# Designing a minibinder against a Blautia PTS sugar transporter

The target is a PTS sugar transporter from Blautia, possibly a single domain of it.

Target sequence: MITRKIKIETISKVKDFVNEISKVDVNADLSNPDRRYIVDAKSILGILSLDISHVMNLTIYDEEKNAGKYEKIFEEFGVRDNN

Starting binder: SRLKFELPDDFDDDDDNIRQLLRRFEEFLEESDFTEEALRYLREGLRRDRREVREEYKDDPEKAQIYDGIYRRAEDLVDAMIEEKIRERERERQ

Folding the sequences together gives this model.
Amino acid sequence: MITRKIKIETISKVKDFVNEISKVDVNADLSNPDRRYIVDAKSILGILSLDISHVMNLTIYDEEKNAGKYEKIFEEFGVRDNN
Amino acid sequence: SRLKFELPDDFDDDDDNIRQLLRRFEEFLEESDFTEEALRYLREGLRRDRREVREEYKDDPEKAQIYDGIYRRAEDLVDAMIEEKIRERERERQ
Repeated sequence: MITRKIKIETISKVKDFVNEISKVDVNADLSNPDRRYIVDAKSILGILSLDISHVMNLTIYDEEKNAGKYEKIFEEFGVRDNN
Repeated sequence: SRLKFELPDDFDDDDDNIRQLLRRFEEFLEESDFTEEALRYLREGLRRDRREVREEYKDDPEKAQIYDGIYRRAEDLVDAMIEEKIRERERERQ
């Protein structure tokens, strides 16, 4: 499975994220750094229930060799570990 | 386990967290300027998620009732916005 750090930040970016994640044909999950809960990344109430102002973990249930399929999501929302 | 959304485990915080979640959802609806068709699609997604939550918590009726109430109120917000879009279209015909 593929896991990447992402940041959404604002309500207006939530619409953009929902649009992109809807194109993912496999399951995907989101979690905040404390990882108490893992929510469905395709669920609008799930996304909004998290603290979107902080870094989150996006998990896509696909093989790492297929990570190129999701490049647009990672480019738009991805965060490097140097922060 | 996979939840549709995150809530605290205790009941003391659920009113404030529930109000905050629904306020965020209302803001999302207002800022997104969805068409009537898009709102109907979103409502079907909420209905599907509501059914999944009922199944997930079928053995925990207190949590099931809390989650179901959240979905009912979210669907009511979407329904109200759909009605507003219909009223706008009717006014434009006059």

Every structure and binding outcome described here is a computational prediction, not a measurement.

## 1. E6Y, L7E and F25R

In the binder's opening loop, E6 rests against target Y37 and the backbone of L7 hydrogen-bonds to it. F25, in helix 1, lies against target I44, L45 and L48. What happens with E6Y, L7E and F25R together?

Predicted affinity is far lower, and the variant has no reliable placement on the target. Putting a charged arginine against three hydrophobic side chains is a likely cause, though the loop mutations may share the blame. The starting binder remains the working design.

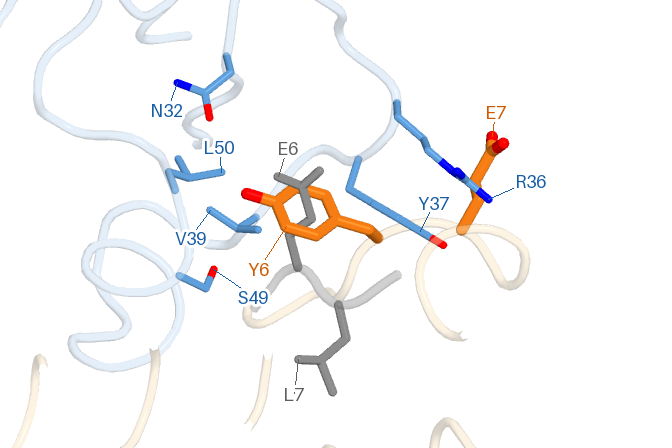
E6Y and L7E, laid onto the earlier pose near target R36, Y37 and V39, with old side chains gray, new ones orange and target residues blue. Here and below, any dashes link polar atoms that lie close in one sampled model; some don't hold up in repeat predictions, and the text doesn't count them.

## 2. R2Y, L21N and E27S

Binder R2, in the loop, touches target N27 and forms a salt bridge with D40. In helix 1, L21 sits against target L48 and S49, and E27 against I11. How does a variant with R2Y, L21N and E27S compare?

It ranks far lower, with no dependable binding mode, and is dropped. Tyrosine cannot form the salt bridge, asparagine makes a hydrophobic contact polar, and serine has little reach. Any of these could contribute.

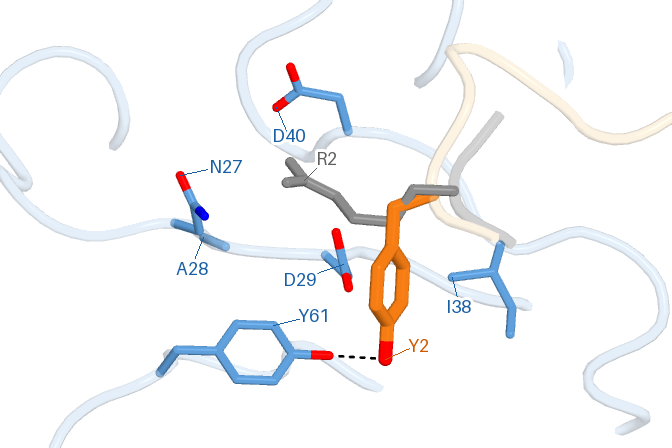
R2Y beside target N27, I38 and D40.

## 3. L3P, F25L and F28M

The loop's L3 makes a backbone-to-backbone hydrogen bond with target D40. In helix 1, F25 covers target I44, L45 and L48, while F28 meets I11, V14, K15 and I44. What do L3P, F25L and F28M do?

The modelled interaction is about as strong as before, so the working design stays. P3 loses the hydrogen bond and only grazes target I38, L25 keeps just L48, and M28 keeps all but K15. Binder E6 leaves target Y37, but binder L21 now reaches target L45 and binder L46 reaches target I44. Neighboring leucines may be compensating for the missing rings.

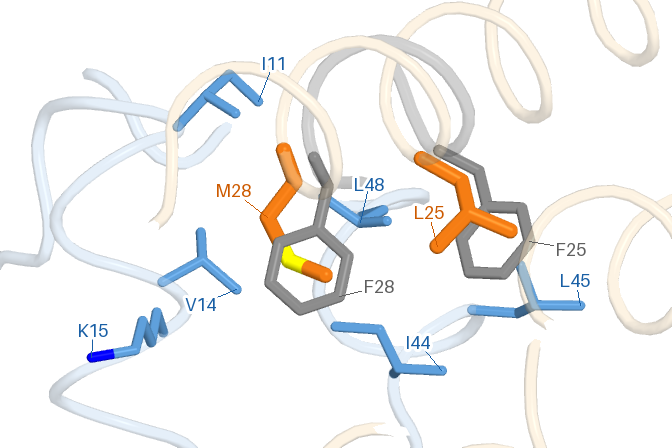
F28M and F25L among target I11, V14, K15, I44, L45 and L48.

## 4. L21M, E27L and F28L

Along helix 1, L21 touches target L48 and S49, E27 touches I11, and F28 spans I11, V14, K15 and I44. What is the effect of L21M, E27L and F28L?

The combination is predicted to impair binding and is set aside. M21 keeps the old contacts and adds target L45, but L27 hardly reaches I11 and L28 loses K15. A poorer fit at this end of the helix is plausible, although M28 also lost K15 without an overall penalty, so the cause is uncertain.

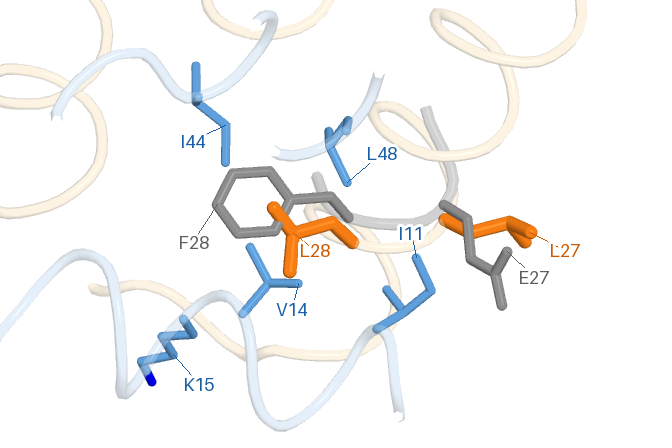
F28L and E27L near target I11, V14, K15 and I44.

## 5. L7N, R24W and Y71I

The backbone of loop residue L7 bonds to target Y37, R24 in helix 1 hydrogen-bonds to the backbone of target L48, and Y71 in helix 3 leans on target L45. Where do L7N, R24W and Y71I leave the binder?

The modelled interaction gets much weaker, with no credible pose, and none of the mutations is kept. A bulky tryptophan might crowd the interface, or the losses of leucine and tyrosine might loosen the packing. The variant cannot separate these possibilities.

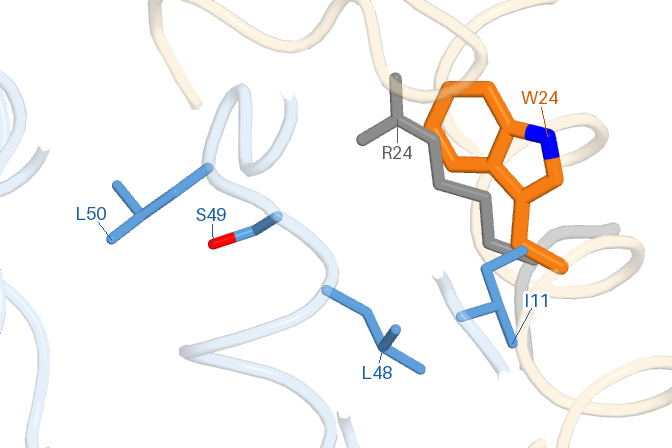
R24W beside target I11, L48, S49 and L50.

## 6. L21A

Binder L21 presses from helix 1 against target L48 and S49. What follows from shortening it with L21A?

This one mutation is expected to hurt badly, leaving no well-defined complex, so leucine stays. Alanine is nonpolar and suits a helix, which suggests that the problem is lost bulk: the side chain must be long enough to fill the space against the target.

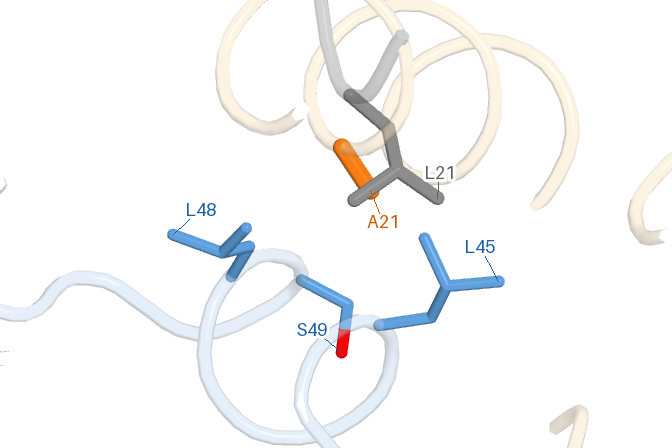
L21A facing target L45, L48 and S49.

## 7. S32A

At the end of helix 1, S32 touches target K15 and hydrogen-bonds to it through its backbone. What does removing the hydroxyl with S32A do?

Predicted affinity is essentially unchanged, and the mutation is not adopted. A32 keeps both the contact and the bond. The hydroxyl appears dispensable, as the bond comes from a backbone that alanine also has.

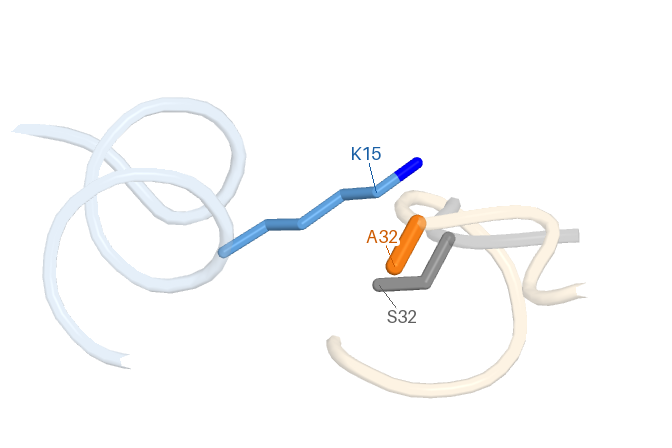
S32A next to target K15.

## 8. R24A

The long side chain of R24 extends from helix 1 to hydrogen-bond with the backbone of target L48. How does the binder respond to R24A?

The variant ranks about level with the working design, which keeps its arginine. A24 loses the bond and only brushes target I11 and L48. That bond probably adds little, perhaps because water can satisfy the same groups.

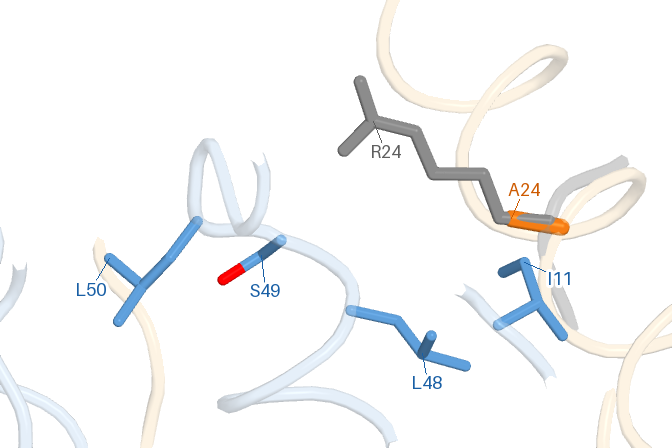
R24A near target I11, L48, S49 and L50.

## 9. K4T, L21Q and E27P

Loop residue K4 forms a salt bridge with target D40, and its backbone bonds to S43 and G46. In helix 1, L21 contacts target L48 and S49, and E27 contacts I11. What comes of K4T, L21Q and E27P?

Together they are predicted to impair binding severely, with no trustworthy pose, and are discarded. Each is a suspect: threonine removes a charge, glutamine makes position 21 polar, and proline tends to break a helix.

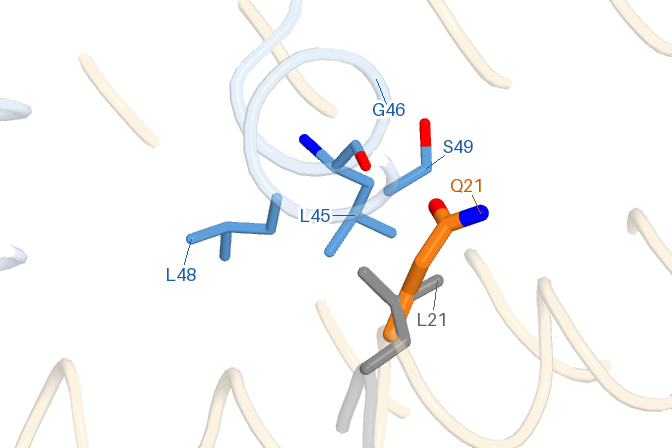
L21Q beside target L45, G46, L48 and S49.

## 10. E6K

Binder E6 lies in the opening loop against target Y37. What does reversing its charge with E6K do?

The mutation is predicted to improve binding and joins the working design. K6 forms a salt bridge with target D40, and its backbone bonds to S43 and G46, the very contacts K4 had. Binder F5 leaves target L45 and S49 and bonds to the backbone of D40, while binder L7 moves onto L45 and P8 onto V39.

The loop appears to have slid by two residues. A positive charge probably suits the acidic D40 better than glutamate does, and the shift brings a leucine onto hydrophobic surface.

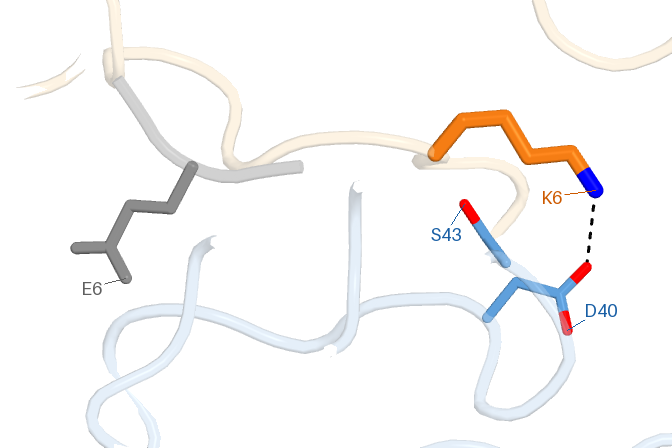
E6K with target D40 and S43, the old binder laid onto the new pose.

## 11. I70M

Binder I70, in helix 3, only just reaches target L45. What happens with the longer side chain of I70M?

Predicted affinity is lower, so isoleucine stays. M70 does settle against L45, and binder F5, P8 and Y41 pick up target I38, L50 and S22, respectively. However, binder L21 loses its contact with L45, and K6 its backbone bond to G46. The new contacts may come at the expense of more valuable ones.

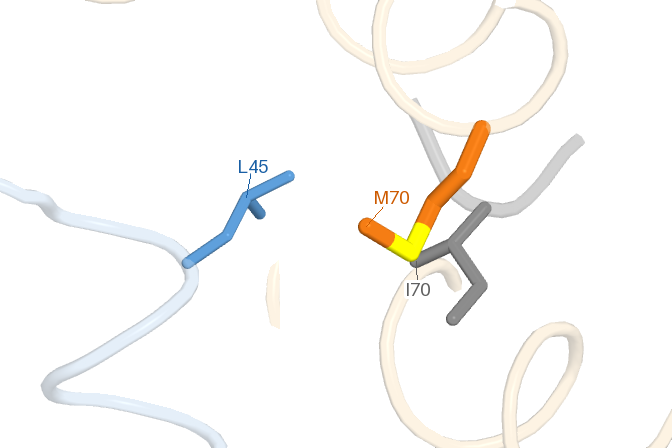
I70M next to target L45.

## 12. D10E

In the working design, loop residue D10 rests on target Y37 and hydrogen-bonds to it. What does lengthening it with D10E change?

The modelled interaction is about equally strong, and the mutation is not carried forward. E10 has no lasting target contact. Binder L3 gains target Y37 as P8 loses it, K6 loses its bond to S43, and F11 leaves S49. The loop seems able to rearrange at little cost.

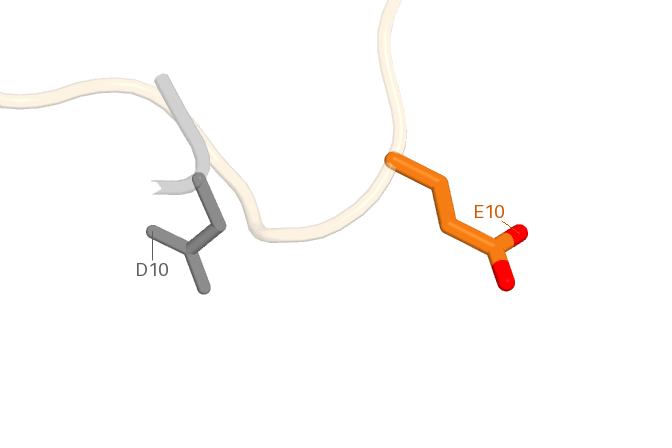
D10E, with the old binder laid onto the new pose and no target residue close enough to draw.

## 13. S32E

S32, at the end of helix 1, touches target K15 and bonds to it through its backbone. How does S32E fare beside that lysine?

It ranks lower and is left out. E32 still touches K15, but the backbone bond is gone and no salt bridge replaces it. Since alanine preserved the bond, a small side chain probably allows an approach that glutamate disturbs.

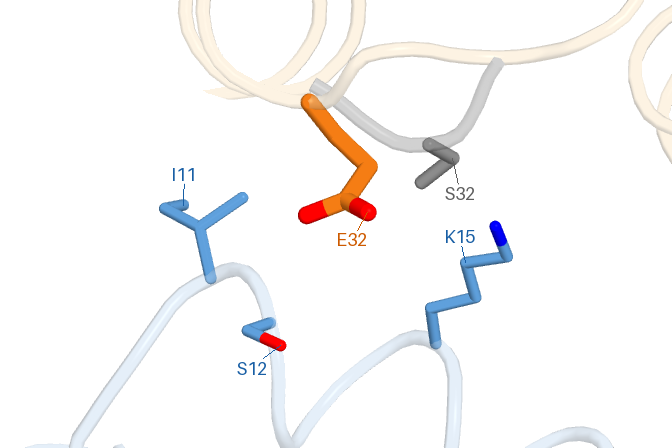
S32E near target I11, S12 and K15.

## 14. L21K

Helix 1 residue L21 now contacts target L45 as well as L48 and S49. What is the result of L21K?

Predicted affinity falls sharply, no convincing pose emerges, and leucine is retained. Lysine has length, but its charge is likely costly among the target's leucines. Of the replacements at this position, only methionine, both sizable and hydrophobic, appears in a variant with a defined pose.

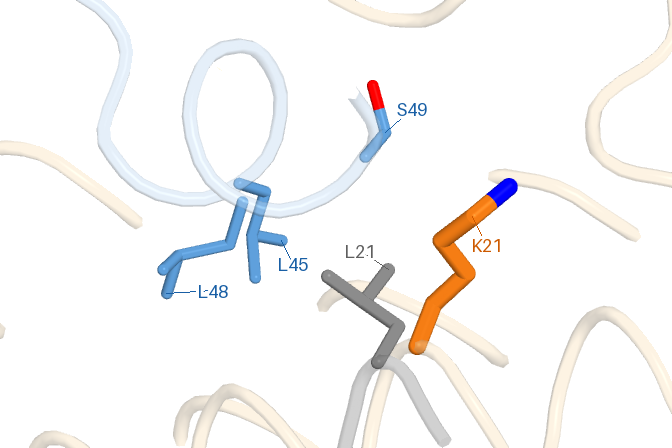
L21K facing target L45, L48 and S49.

## 15. K4R, Y41L and D79N

In the working design, K4 in the loop, Y41 in helix 2 and D79 in helix 3 all lack stable target contacts. What do K4R, Y41L and D79N bring?

The modelled interaction gets stronger, and all three enter the working design. R4 forms a salt bridge with target D40, touches K42 and S43, and bonds backbone to backbone with I44, despite lying near the like charge of K42. Binder F5 now packs against target I44 and L45, and R24 against L48. In exchange, K6 gives up its D40 salt bridge and G46 bond, and F5 its bond to D40.

Binder L41 and N79 stay off the target, so the arginine is the likeliest contributor. Indirect effects of the other two cannot be excluded.

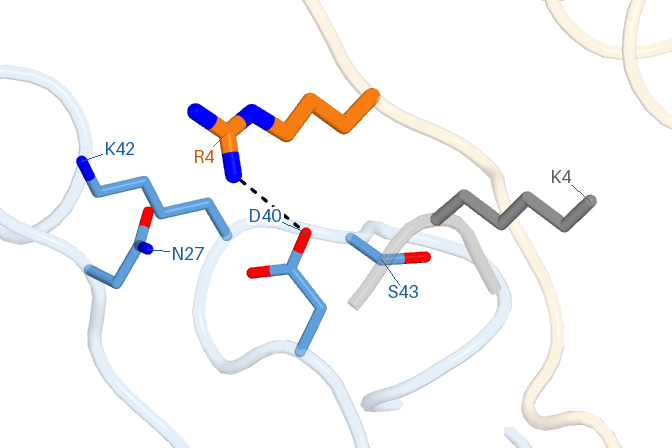
K4R with target N27, D40, K42 and S43, the old binder laid onto the new pose.

## 16. D10G

Loop residue D10 still lies against target Y37. What does removing its side chain with D10G do?

The variant ranks much the same, and aspartate stays. G10 makes only glancing contact with Y37. Together with D10E, this suggests that the side chain here contributes little.

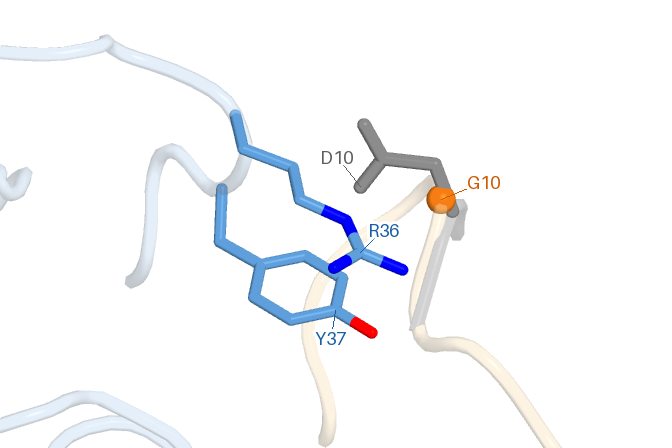
D10G near target R36 and Y37.

## What this target wants from a binder

The best design carries K4R, E6K, Y41L and D79N. It ranks far higher than the starting binder, and its interface is confidently predicted.

Final sequence: SRLRFKLPDDFDDDDDNIRQLLRRFEEFLEESDFTEEALRLLREGLRRDRREVREEYKDDPEKAQIYDGIYRRAEDLVNAMIEEKIRERERERQ

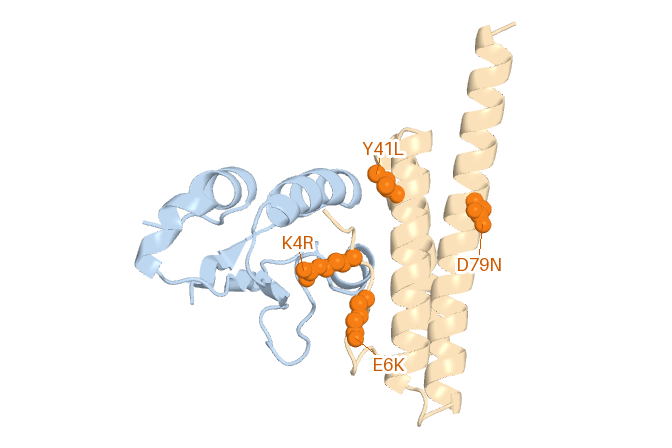
The final complex, with the target pale blue, the binder pale orange and side chains that differ from the start as orange spheres.

The predictions favor hydrophobic cover for target I44, L45 and L48. Binder L21 has the clearest support: it needs a sizable nonpolar side chain, and either alanine or lysine alone abolishes the predicted pose. F25 and F28 extend the cover, with F28 reaching target V14 and K15, and they tolerate leucine and methionine, respectively, in one combined variant. Binder F5, L7 and Y71 also gather around target L45.

In the opening loop, the predictions favor a positive side chain near target D40 and backbone hydrogen bonds around S43 and I44. R4 and K6 supply these in the final design. Position 32 does best small, keeping its backbone bond to target K15, while the side chains at 10 and 24 appear less important.

The models argue against small or charged residues at position 21, glutamate at 32 and methionine at 70. Polar residues at 21 and arginine at 25 are also doubtful, though they are tested only alongside other mutations.